User: The target is ferrous iron transport protein A from Bacillota, possibly just one domain of it. Where does the binder, a nanobody, sit?

Advisor: It is modelled against a surface where helices lie beside beta strands. Every structure and outcome discussed here is computed, not measured.

User: Here are the sequences, numbered sequentially rather than by an antibody scheme.

Target: MTLDQAQRGQVLQIRDIKEQRMRVQALRFGLTPGCTIQCVETLPAGPVIVRRNRQELALGRGLARLVVVEPAAAEDSGRS

Starting nanobody: QVQLVESGGGSVQAGGSLRLSCAASGSTLSSYSVGWFRQAPGKEREGVAALLGDGGSTYYANSVKGRFTVSLDNAKNTVYLQMNSLKPEDTALYYCAAVRGGIASLSNTGLYDYWGQGTQVTVSA

A model of the two together, with the target as the first chain:
Amino acid sequence: MTLDQAQRGQVLQIRDIKEQRMRVQALRFGLTPGCTIQCVETLPAGPVIVRRNRQELALGRGLARLVVVEPAAAEDSGRS
Amino acid sequence: QVQLVESGGGSVQAGGSLRLSCAASGSTLSSYSVGWFRQAPGKEREGVAALLGDGGSTYYANSVKGRFTVSLDNAKNTVYLQMNSLKPEDTALYYCAAVRGGIASLSNTGLYDYWGQGTQVTVSA
């Protein structure tokens, strides 16, 4: 799947980043194939917001379609 | 190479409005994400709003949602920050910044390759 198809709260592993300029920029935040990110927010007409290492990035939907991801693990906030 | 020049700053009373401009030369802003940042004296620089280059979507800090609007005028190669319902807490030096592509951050200034010199906004009580 691609990152633009993610749902809020999903924990995802990056498989590939198809755009080289984005791949270079993403390295500055530790976003490479194999890393795990959390989808924080997906707005229908807005960016996809992701978090890794307490850093949030906003990705435009066009670029989010270039980030290939897989579900890493189901996140369950029900610890209580 | 992209050169960014901010303008439109000034003094205004609380509740007032200002529109900041970020005019670019050297490349078209439509392929860039543009972020607006501000820094008050003695505080860290913080992001307030961004316009993403891929698709033109916008993203706002919670402190300015509903009050600030970012937009792009392609014909003038200029990004605007419309600031309404201004508060004294909005007093700061405002910067625009740009990076190629459709990625932005309001928390990481290291993402951006180009910065303007800043324009002062002062909001009096």

What touches what?

Advisor: The target offers helical residues Q25, A26, R28, F29 and L63, strand residues G46, P47, I49 and Q55 through L59, and loop residue G60. The nanobody's CDR2 lies against target I49, A58 and L59. Its CDR3 makes backbone hydrogen bonds with target A58 and G60 and reaches across to R28 and F29.

User: What does the nanobody variant D54L/I103L/A104W do?

Advisor: It is predicted to impair binding. Originally, D54 in CDR2 hydrogen-bonds to the backbone of target G62 and L63. In CDR3, I103 touches target L59 and A104 pairs with the backbone of target A58. The variant has no reliable placement, so its new contacts are unknown.

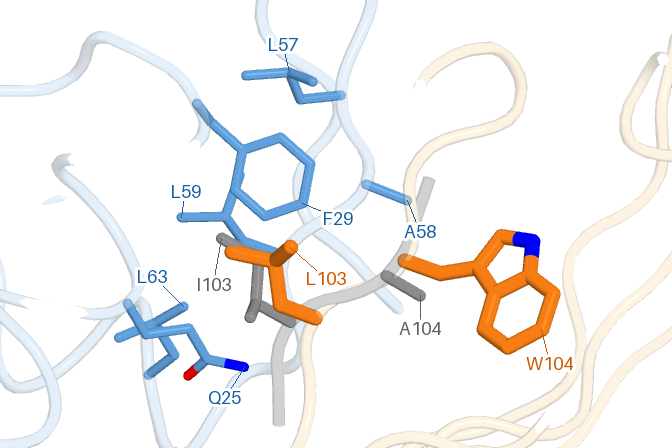
Nanobody I103L/A104W near target F29, A58 and L59, with old side chains gray, new ones orange and target residues blue. These views use one predicted model apiece and draw its polar contacts as dashes; only those that persist from model to model count as bonds in the text.

User: And R100W/L111Q, in CDR3?

Advisor: Predicted affinity is about level with the start. Tryptophan replaces a positive charge near target R21 and lies against R21 and Q25. Glutamine keeps the leucine's contacts with target R28 and F29, trading Q25 for a hydrogen bond to Q55.

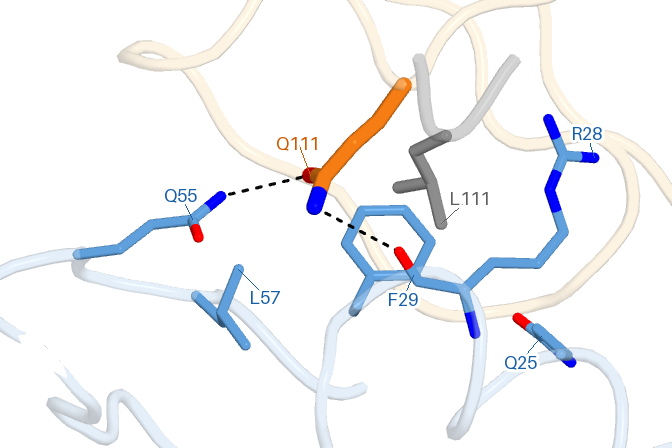
Nanobody L111Q beside target Q25, R28, F29 and Q55.

User: What about S107R?

Advisor: It is predicted to be tolerated, without gain. This CDR3 serine only grazes target Q55 and E56, and arginine merely brushes target R54, suggesting a peripheral position.

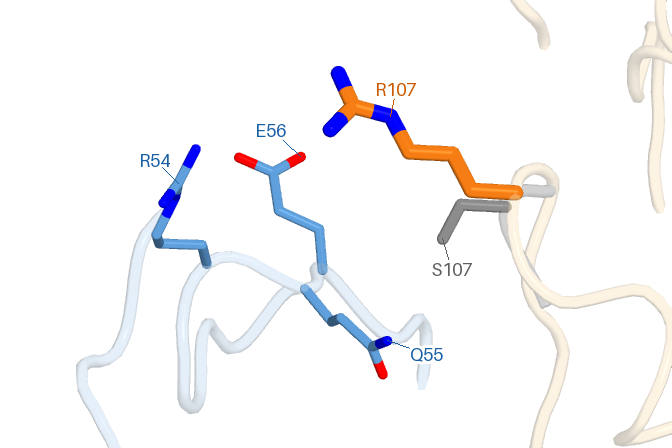
Nanobody S107R near target R54, Q55 and E56.

User: How does G101R fare?

Advisor: The predicted effect is neutral. The CDR3 glycine has no persistent contact, while arginine forms a salt bridge with target E19 and touches L63. Exposed salt bridges often barely repay the cost of shedding water, which may apply here.

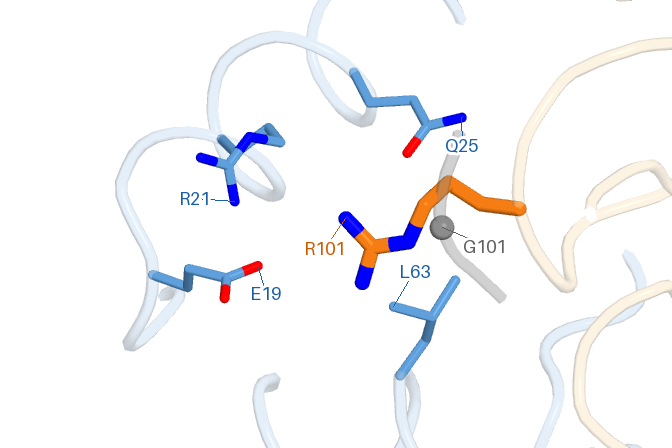
Nanobody G101R with target E19, R21 and L63.

User: What happens with L52S/T58S/I103R?

Advisor: Predicted affinity decreases sharply, and no dependable pose emerges. In the starting nanobody, L52 rests on target A58 and L59, I103 also meets L59, and T58 skims P47. Putting polar or charged groups on that hydrophobic patch is a plausible cause.

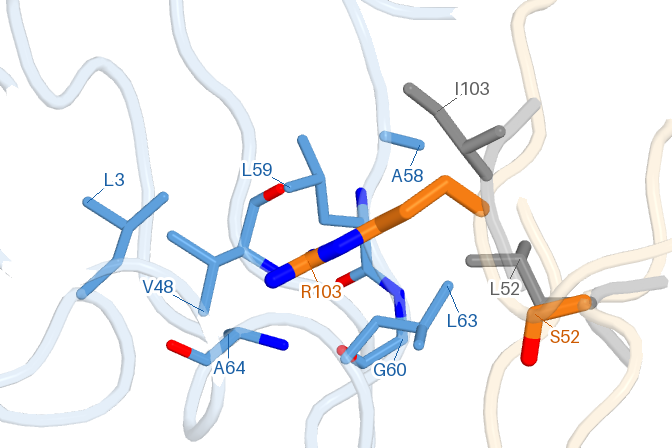
Nanobody L52S/I103R laid onto the earlier design's pose, near target A58, L59 and L63.

User: And R100D/I103F/N108V?

Advisor: Predicted binding hardly changes. Aspartate turns a like-charge pairing with target R21 into a salt bridge. Phenylalanine extends from target L59 to M22, Q25, A26 and L57, while valine keeps the asparagine's contact with target F29 and adds Q55. These extra contacts bring no net benefit.

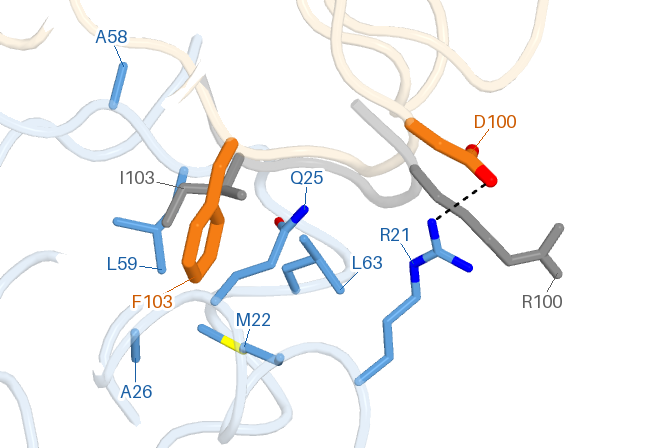
Nanobody R100D/I103F among target R21, M22, Q25, A26 and L59.

User: What of L52W/S57W/R100W?

Advisor: The predicted effect is negative, with no trustworthy pose. Tryptophan at nanobody position 100 appeared in a neutral variant, so suspicion falls on CDR2. There L52 meets target A58 and L59, and S57 skirts A45 through P47, perhaps leaving too little room for large rings.

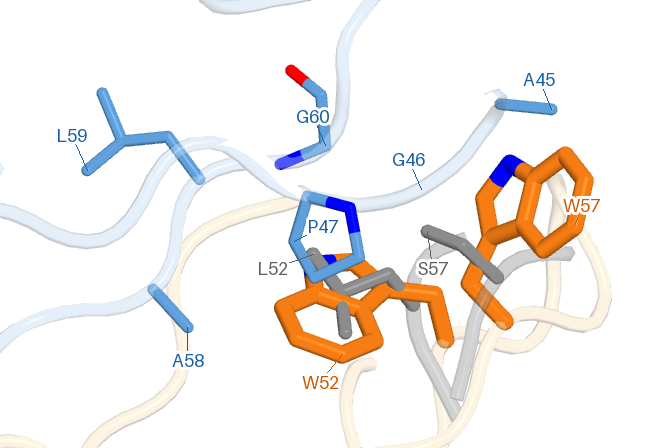
Nanobody L52W/S57W near target G46, P47, A58 and L59.

User: How about D54G/L111F?

Advisor: The pair is predicted to be tolerated, so the start remains the running best. Glycine gives up the hydrogen bonds to target G62 and L63, suggesting they are dispensable. Phenylalanine stays on target F29, exchanging Q25 and R28 for L57.

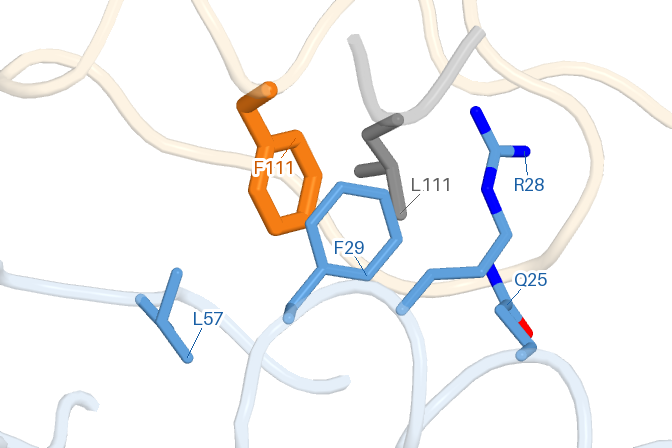
Nanobody L111F beside target R28, F29 and L57.

User: What does Y59W/L111V do?

Advisor: It is predicted to improve binding greatly and becomes the running best. Tryptophan in CDR2 keeps the tyrosine's contacts with target I49 and A58 and spreads onto E56 and L57, as a broad ring can across a strand's face. Valine leaves target Q25 but retains F29 and the backbone hydrogen bond to R28. This pairing alone cannot apportion the credit.

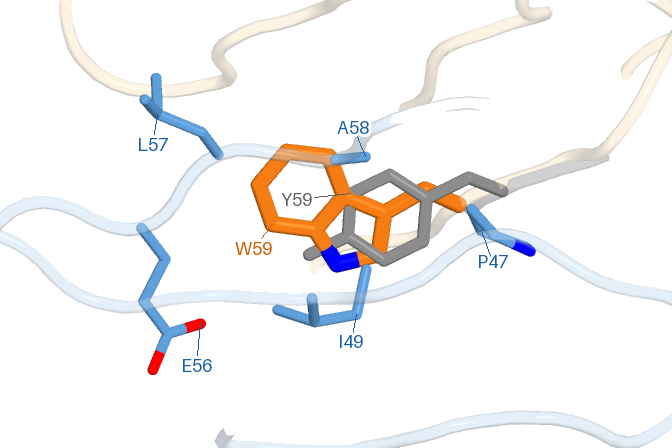
Nanobody Y59W against target I49, E56, L57 and A58.

User: On that background, what about D54T/T58D?

Advisor: Predicted affinity decreases. Threonine loses the aspartate's contacts with target G60, G62 and L63, while nanobody position 58 still just grazes target P47. Since an earlier variant dropped D54 harmlessly, the lost bonds are an incomplete explanation.

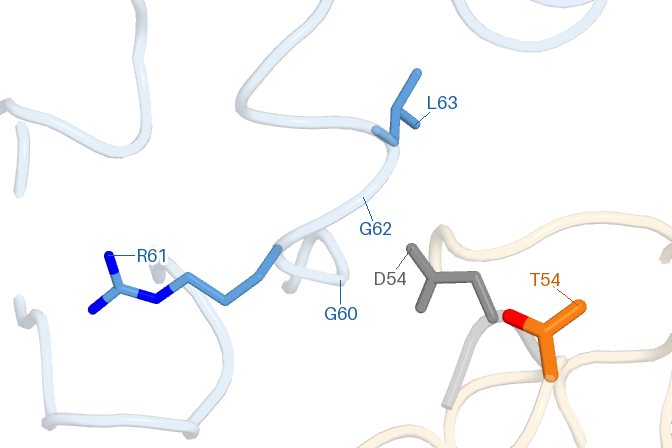
Nanobody D54T near target G60, G62 and L63.

User: And A104S alone?

Advisor: It is predicted to be severely damaging. The backbone pairing with target A58 survives, although nanobody D54 loses its bond to target G62. The contacts hardly explain so large a drop. Possibly this spot has neither room nor a partner for a hydroxyl.

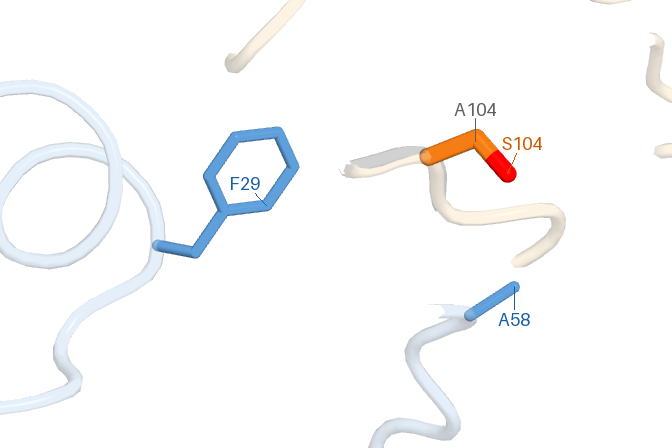
Nanobody A104S with target F29 and A58.

User: What about V99D/A104M/D113Y, all in CDR3?

Advisor: It scores far below the running best in the predictions. Aspartate at 99 turns a glancing contact with target R28 into a salt bridge, while tyrosine at 113 forfeits one to that arginine. Methionine keeps the backbone pairing with target A58, and nanobody D54 loses its bond to target L63. Crowding at 104 would fit the serine and tryptophan variants, but is not isolated here.

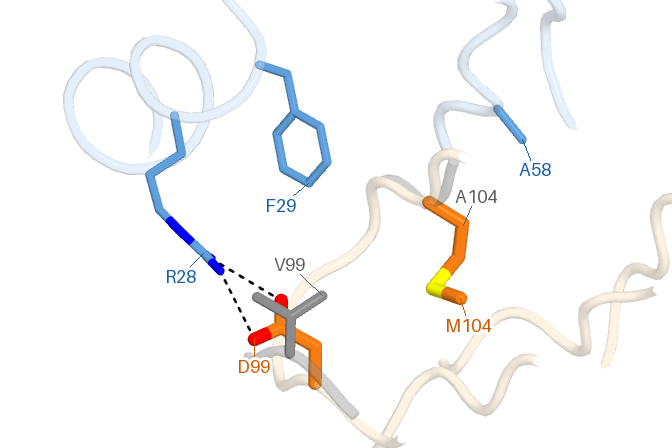
Nanobody V99D/A104M near target R28, F29 and A58.

User: How does G102A fare?

Advisor: The predicted effect is positive, and the mutation joins the running best. Alanine preserves the backbone pairing with target G60 and adds a hydrogen bond from its backbone to target Q25. Being less flexible than glycine, it may steady CDR3. The gain comes despite nanobody D54 losing its bonds to target G62 and L63.

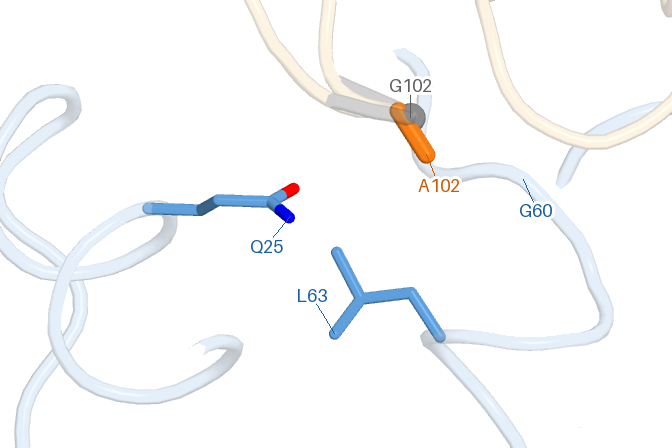
Nanobody G102A with target Q25, G60 and L63.

User: And S33T/L52I/S57G?

Advisor: Predicted affinity increases, and all three are carried forward. Position 33 in CDR1 has no lasting target contact before or after. Isoleucine keeps target A58 and shifts from L59 to P47, from which glycine at 57 largely withdraws. The two CDR2 mutations may fit together around that proline, though neither is tested alone.

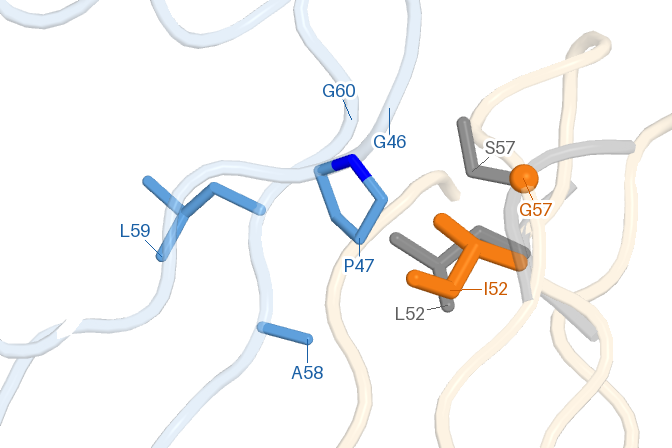
Nanobody L52I/S57G near target P47, A58 and L59.

User: What does G101I/I103L/S105A do?

Advisor: It is predicted to impair binding. Isoleucine at 101 goes from brushing target Q25 to contacting M22, Q25, F29 and L63. Leucine at 103 keeps target A26, F29, L59 and L63 but trades Q25 for L31, and alanine at 105 settles onto F29. Meanwhile nanobody V99 loses target R28, and A102 loses its bond to target Q25, so the added bulk may displace the loop.

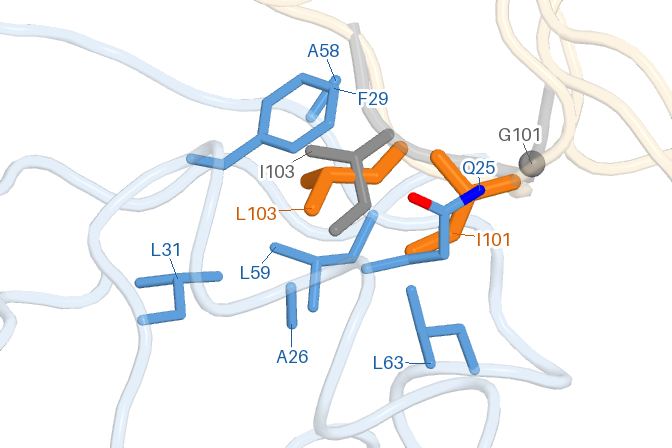
Nanobody G101I/I103L among target Q25, F29, L31, L59 and L63.

User: And W59Y/V99F?

Advisor: In the predictions, it scores below the running best. Tyrosine retains target I49 and A58 and hydrogen-bonds to E56, but loses the tryptophan's packing against E56 and L57. Position 99 moves from target R28 to F29. This fits a preference for tryptophan at nanobody position 59, though V99F could contribute.

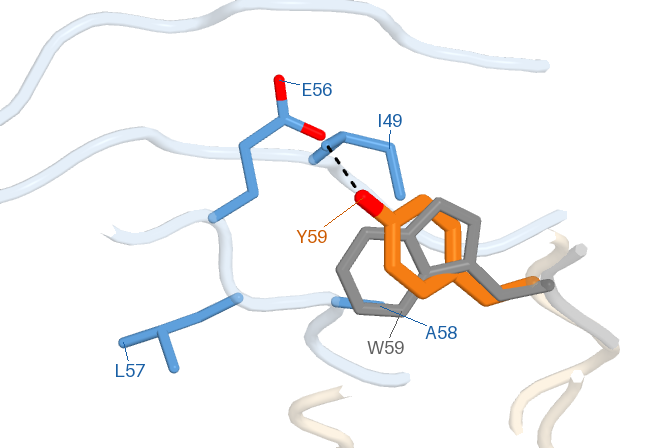
Nanobody W59Y against target I49, E56, L57 and A58.

User: Which design is best overall?

Advisor: The one carrying S33T/L52I/S57G/Y59W/G102A/L111V. It is predicted to bind far better than the start, with a confidently modelled interface.

Final nanobody: QVQLVESGGGSVQAGGSLRLSCAASGSTLSSYTVGWFRQAPGKEREGVAALIGDGGGTWYANSVKGRFTVSLDNAKNTVYLQMNSLKPEDTALYYCAAVRGAIASLSNTGVYDYWGQGTQVTVSA

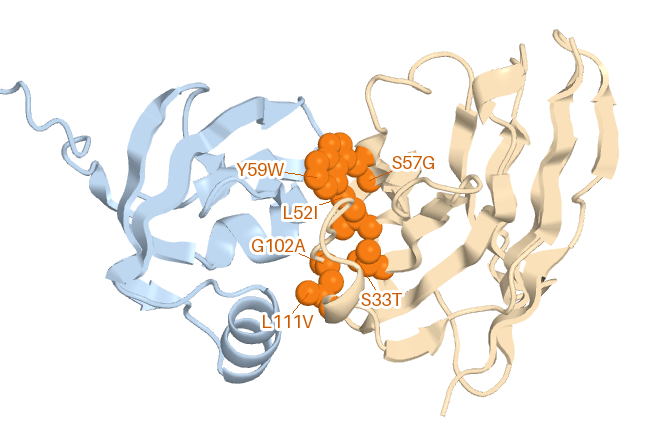
The whole final complex, with the target pale blue, the nanobody pale orange and side chains that differ from the start as orange spheres.

User: So what does this target want from a binder?

Advisor: The predictions favor a CDR3 that pairs with the backbone of target A58 and G60, using alanines at nanobody positions 104 and 102. Between them, a hydrophobic residue such as I103 nestles among target Q25, A26, F29, L59 and L63. Nanobody V99, V111 and D113 gather around target R28, with V111 also covering F29 and D113 supplying the opposite charge. In CDR2, the predictions favor a broad aromatic, W59, across target I49 and E56 through A58, and a medium hydrophobic residue, I52, on target P47 and A58.

They argue most clearly against serine at nanobody position 104. Less certainly, because those mutations came in groups, they disfavor larger residues there, tryptophans at 52 and 57, serine at 52 and arginine at 103. New salt bridges to target E19 or R21 bring no predicted gain, so close fit along the strands and the hydrophobic patch appears to matter more.